# Designing a minibinder against a Buttiauxella phage protein

Target, a phage protein from Buttiauxella: MFSQIFTLNKISPDVAETIADENVFSYFVFNNDKTVTVKFPGGIIHDTYPCHHCALEEVTRIWFLIREAEIKTQCRYSFAAYSIEQAS

Starting binder: NENEDEDREYLQIDIDFTEEGGKKAFNFSIIMRDLDPEVEEIEVEKEQEVESIAEMVRIIMEYLEELAKRKGFSPSIIRIFKYFLRYLIAQLQ

Modelled complex:
């Protein structure tokens, strides 16, 4: 059996966190212009998206990419490391 | 206490794969919820006999793509499912 749940938890009117496997893997800041800024644990601002649907899609996609990479390489990866690698 | 329940499971994926006496089958379900509770959630299920895990992955992908055409899934949501299936293949190998 395989089971995976992704949760969005609003911790304030302007801030939410995404959770998988009981770990927070991103933070959303809801901006006044309806955009959403995504931050990863460790203080890395990842990017700003036009809406929460786009932001959720991207962080969930990245979650699966990182998990796949960890299985294939047997190495641990972080979301912050993902953002740094993309910026280089 | 109306705004205190702000945890929302926006994506839930369950796959149960069974093998009995040479017969293989899967039961697959996905629930997708919008942040706006007034937007209707999307729930899909499929159960089917299969010959292999590769066949299961193919069937799930084809089913989700067909549903997206009929139920108005965005192309972006379909892209998430493709990454999910890549992860699933890696997990099962």
């Amino acid at each position: 059996m395989f089971s995976q749940i992704f949760t969005l938890n609003k911790i304030s009117p302007d801030v939410a966190e995404t959770i998988a496997d009981e770990n927070v893997f991103s933070y959303f800041v809801f901006n006044n212009d309806k955009t959403v800024t995504v931050k990863f644990p460790g203080g890395i601002i990842h990017d700003t998206y036009p809406c929460h649907h786009c932001a959720l899609e991207e962080v969930t996609r990245i979650w699966f990419l990182i998990r796949e990479a960890e299985i294939k390489t047997q190495c641990r990866y972080s979301f912050a490391a993902y953002s740094i690698e993309q910026a280089s | 206490n109306e705004n205190e329940d702000e945890d929302r499971e926006y994506l839930q994926i369950d796959i149960d794969f069974t093998e009995e006496g040479g017969k293989k089958a899967f039961n697959f379900s996905i629930i997708m919820r919008d942040l706006d509770p007034e937007v209707e959630e999307i729930e899909v299920e499929k159960e089917q006999e299969v010959e292999s895990i590769a066949e299961m992955v193919r069937i799930i992908m084809e089913y989700l793509e067909e549903l997206a055409k009929r139920k108005g899934f965005s192309p972006s949501i379909i892209r998430i499912f493709k990454y999910f299936l890549r992860y699933l293949i890696a997990q099962l190998q």

All structures and changes in binding described here are computed predictions, not measurements.

## E9Y

Problem: What does E9Y do in the first strand of the starting binder, our initial template?

Solution: The predicted effect is negative. Glutamate rests against target I5, whereas tyrosine lies against L8 and L56 and forms a backbone hydrogen bond with L8. These contacts do not explain the loss.

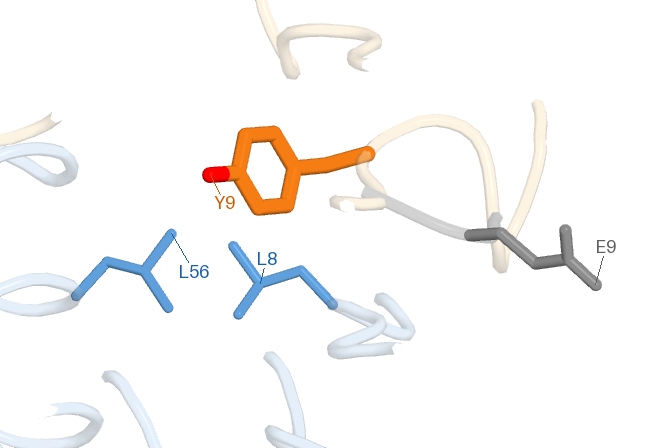
E9Y beside target L8 and L56 (blue), with the old side chain (gray) overlaid on the new pose and the new one in orange. Throughout, dashed lines are the polar contacts of just the one model drawn; only those that persist from model to model count as bonds in the text.

## Y10W, L11G, I13Y and D14W

Problem: How does the strand take Y10W, L11G, I13Y and D14W together?

Solution: This variant is predicted to bind far worse. W10 and Y13 reach more target residues, but hydrogen bonds to target T60 and S3 disappear, and G11 has no side chain to cover F6. Glycine may also weaken the strand, though no replacement is isolated.

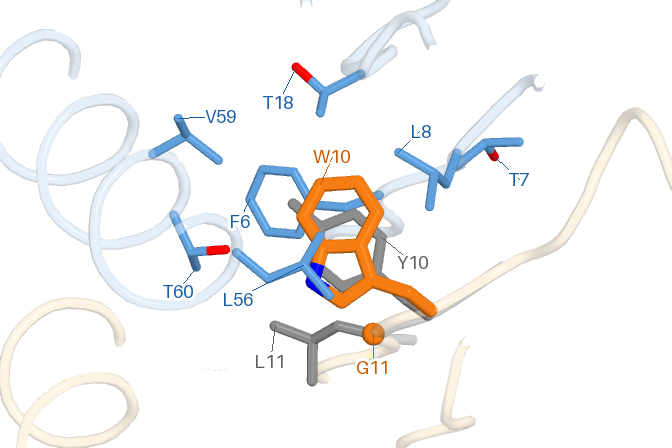
Y10W and L11G near target F6, L56 and T60.

## Y10W, I80Y, Y83Q and A90G

Problem: What if Y10W accompanies I80Y, Y83Q and A90G in the binder's second helix?

Solution: The combination is expected to hurt. The pose shifts: position 80 leaves target E57 and T60 for R61 and L65, Q83 hydrogen-bonds to target E68, and G90 loses target I71. Binder R79 also gives up its salt bridge to target E57, so the new contacts may not repay those lost.

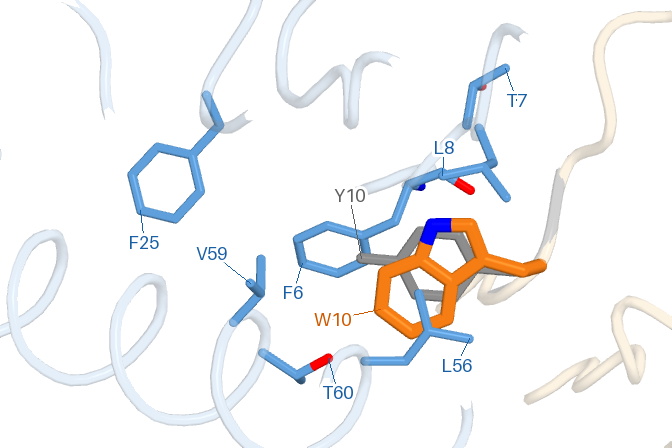
Y10W near target F6, T7, L56 and T60.

## E9I

Problem: Does the strand prefer a branched hydrophobic residue, as in E9I?

Solution: Predicted binding is worse. Isoleucine trades target I5 for L8, H52 and L56, with a backbone bond to L8. Since tyrosine also loses, this position may prefer a polar or acidic side chain.

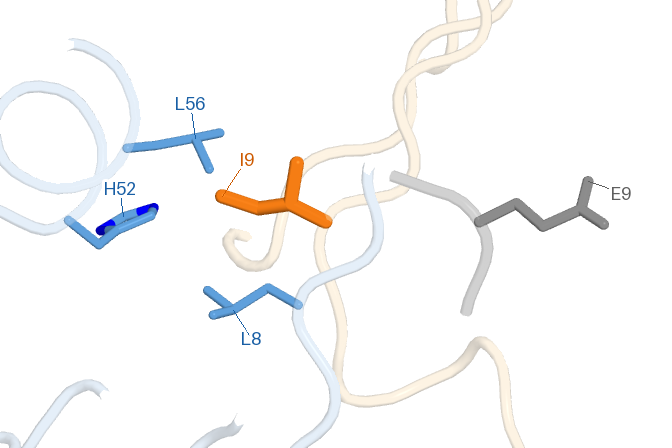
E9I near target L8, H52 and L56, with the old binder overlaid on the new pose.

## E6G, I13E, D14S and Y87F

Problem: What follows from E6G in a loop, I13E and D14S in the strand, and Y87F in the helix?

Solution: The predicted effect is strongly negative, and no reliable pose emerges. In the template, E6, I13 and D14 hydrogen-bond to target K10, Q4 and S3, while Y87 lies among target aromatics. Which replacement does the damage is unknown.

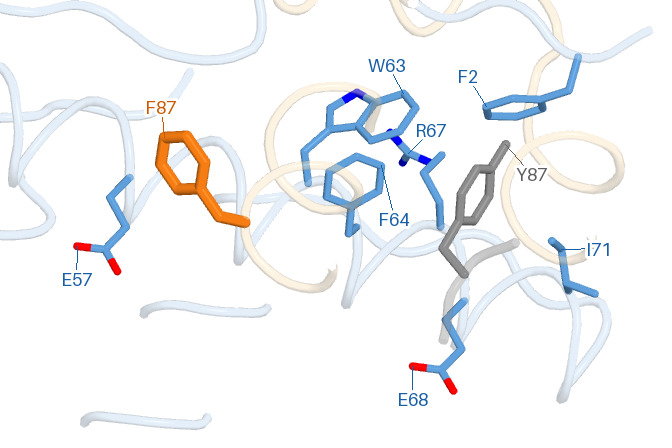
Y87F laid onto the earlier pose, near target F2, W63 and F64.

## D14E

Problem: Does one extra methylene in the strand, D14E, matter?

Solution: It is expected to hurt. Glutamate keeps the hydrogen bond to target S3 and adds packing there, but binder E6 loses its backbone bond to target K10. The local contacts offer no clear reason.

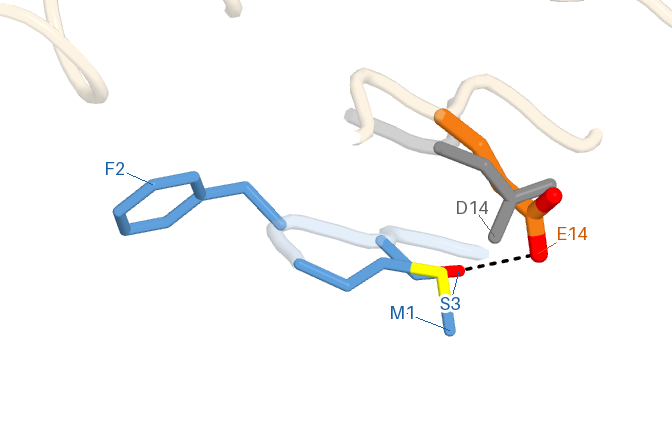
D14E beside target M1, F2 and S3.

## L35R

Problem: Can a binder loop accept a positive charge through L35R?

Solution: The variant is predicted to bind much worse. Leucine sits against target L8, H52 and L56. Arginine abandons that patch and comes close to target K10, so lost hydrophobic contact and charge repulsion probably both contribute.

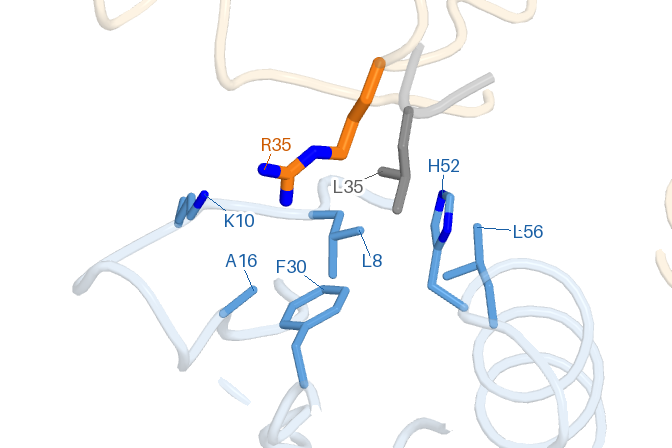
L35R near target L8, K10, H52 and L56.

## Y83M

Problem: What happens when Y83M swaps a ring for a flexible chain in the helix?

Solution: The predicted effect is positive, and this variant becomes the template. Tyrosine contacts target R61 and L65, while methionine settles against T60, R61 and F64. Tyrosine also reaches F64 in several losing variants, so the gain plausibly reflects methionine's closer fit rather than that contact alone. Some contacts elsewhere rearrange in the new template.

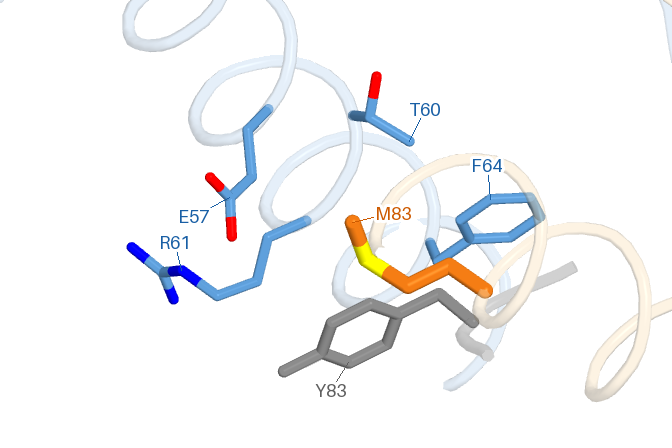
Y83M near target T60, R61 and F64, with the old binder overlaid on the new pose.

## Y87F

Problem: What does Y87F do alone, one helical turn further on?

Solution: Predicted binding is essentially unchanged, so Y87 stays. Both rings touch target F64 and R67, and phenylalanine exchanges Q4 for F2 and I71. The ring seems to matter more than its hydroxyl.

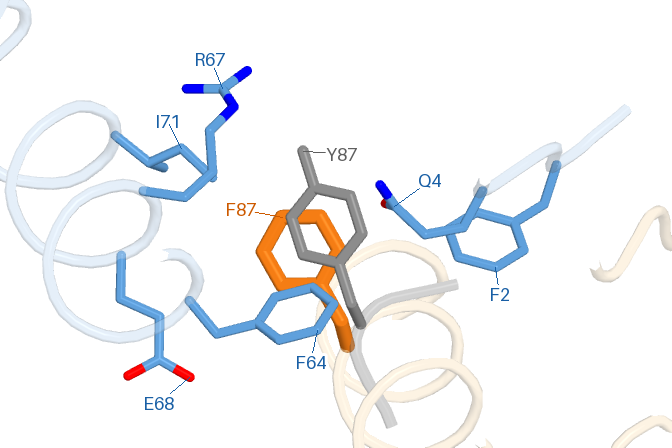
Y87F among target F2, F64, R67 and I71.

## E9Y, D14K, D16E and F84L

Problem: How do E9Y, D14K and D16E in the strand fare with F84L in the helix?

Solution: They are expected to hurt badly. E9 in this template hydrogen-bonds to target L8 and H52, and tyrosine loses both bonds. K14 loses the bond to target S3, E16 moves from M1 to F2, and L84 keeps F64 but leaves Q4 and F6 for I5. Weakened strand pairing is a plausible cause.

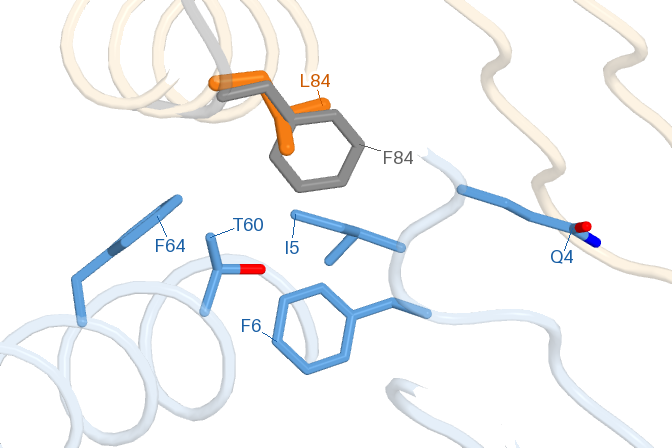
F84L near target I5, F6 and F64.

## R8Q, L11V, D14S and F84I

Problem: What about R8Q, L11V and D14S in the strand, with F84I in the helix?

Solution: This variant is predicted to bind better, and all four replacements enter the template. Q8 adds a hydrogen bond to target N9, and V11, of a shape that suits strands, adds packing on F6. S14 keeps the bond to target S3, which binder Q12 and I13 now also bond with. I84 retains target F6 and F64 while releasing Q4. The credit belongs to the set.

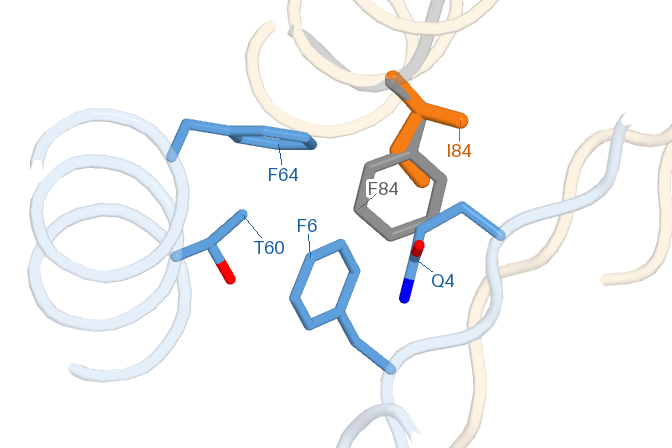
F84I beside target F6 and F64.

## D7N, Q12Y, I13M and I15V

Problem: What comes of D7N just before the strand, plus Q12Y, I13M and I15V within it?

Solution: The predicted effect is neutral, and the template stays. Backbone bonds to target K10, Q4 and F2 survive, as expected of bonds that need no particular side chain. New packing on target K10, S3 and M1 may offset the hydrogen bonds lost at S3.

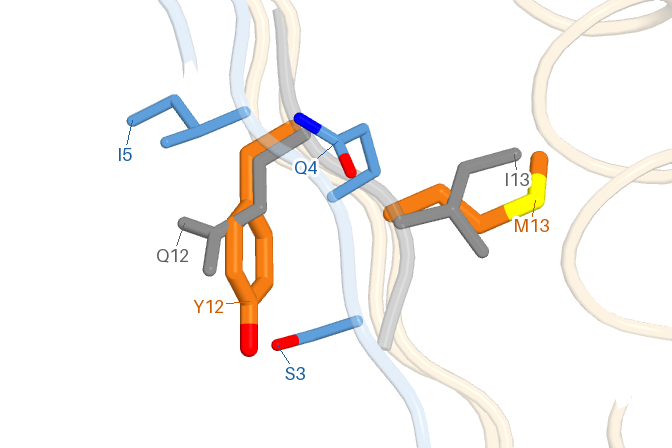
Q12Y and I13M along target S3, Q4 and I5.

## I80N

Problem: Does a polar residue suit the helix, as in I80N?

Solution: The replacement is expected to hurt. Isoleucine covers target L56, E57 and T60, whereas asparagine keeps only T60, with a hydrogen bond. That bond apparently cannot make up for the lost nonpolar surface.

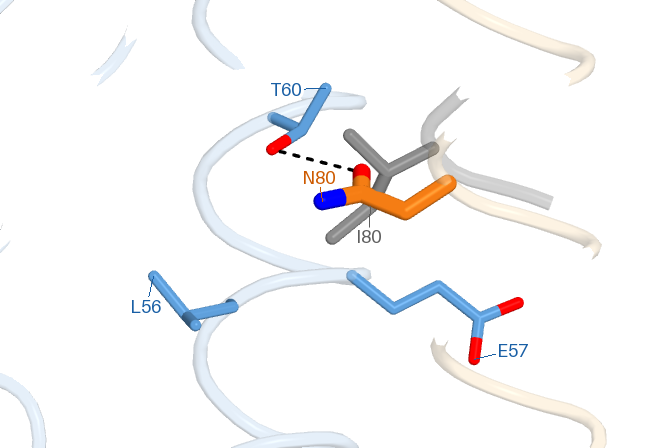
I80N near target L56, E57 and T60.

## L35F

Problem: How does the loop respond to an aromatic ring, L35F?

Solution: Little changes in predicted binding, and leucine is kept. Both side chains contact target L8, K10, F30 and H52, which suggests leucine already serves this patch adequately.

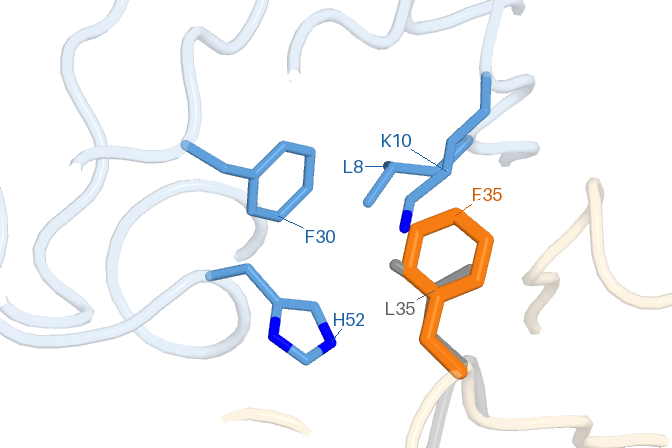
L35F against target L8, K10, F30 and H52.

## E9N, I80F, I84K and Y87V

Problem: What results from E9N in the strand with I80F, I84K and Y87V in the helix?

Solution: The variant is predicted to bind far worse, with no dependable pose. Lysine puts a charge where I84 meets target F6 and F64, and valine removes the ring lying against W63, F64 and R67. Either could be costly, as could disturbing E9's bond to target H52 or I80's packing.

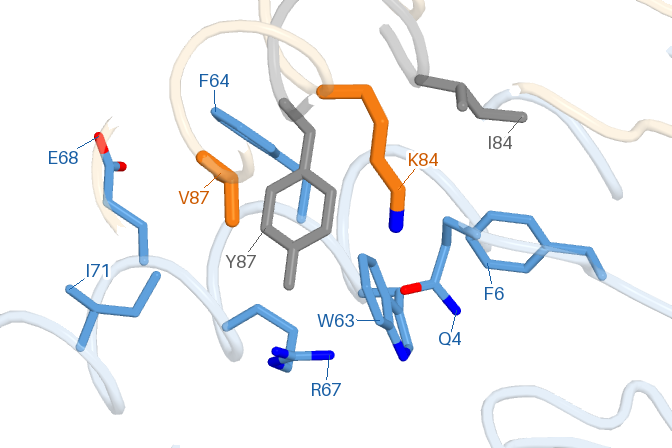
Y87V and I84K near target F6, W63, F64 and R67.

## L35W

Problem: What does a still larger ring, L35W, do in the loop?

Solution: The predicted effect is negligible, so the template is retained. Tryptophan keeps leucine's four target partners and adds A16, while binder D34 loses packing on target H53. The site appears to tolerate bulk without rewarding it.

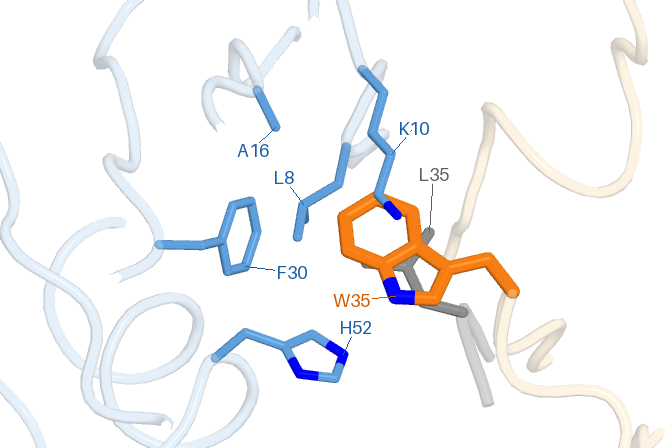
L35W against target L8, K10, A16, F30 and H52.

## What this target wants from a binder

The best design carries R8Q, L11V, D14S, Y83M and F84I. It is predicted to bind far better than the start, with a confidently modelled interface.

Final binder: NENEDEDQEYVQISIDFTEEGGKKAFNFSIIMRDLDPEVEEIEVEKEQEVESIAEMVRIIMEYLEELAKRKGFSPSIIRIFKMILRYLIAQLQ

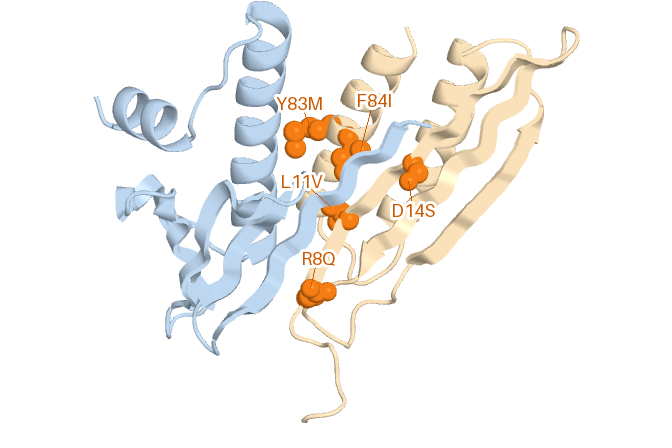
The final complex, with the target pale blue, the binder pale orange and the changed side chains as orange spheres.

The predictions favor a binder strand whose backbone pairs with target F2, Q4, F6 and L8 through positions 15, 13, 11 and 9. Glutamate at 9, bonded to target H52, fares better than tyrosine or isoleucine. Q8, V11 and small, polar S14 are supported as a group with I84.

On the binder helix, they favor nonpolar I80, M83 and I84 against target L56, T60, F64 and F6, and an aromatic ring at 87 beside F64 and R67. Binder R79 pairs with target E57. Loop position 35 suits a hydrophobic side chain, and leucine is enough.

They argue against a positive charge at 35, asparagine at 80, glutamate at 14 and, less certainly, lysine at 84 or glycine in the strand. Extra bulk and extra contacts do not by themselves improve predicted binding.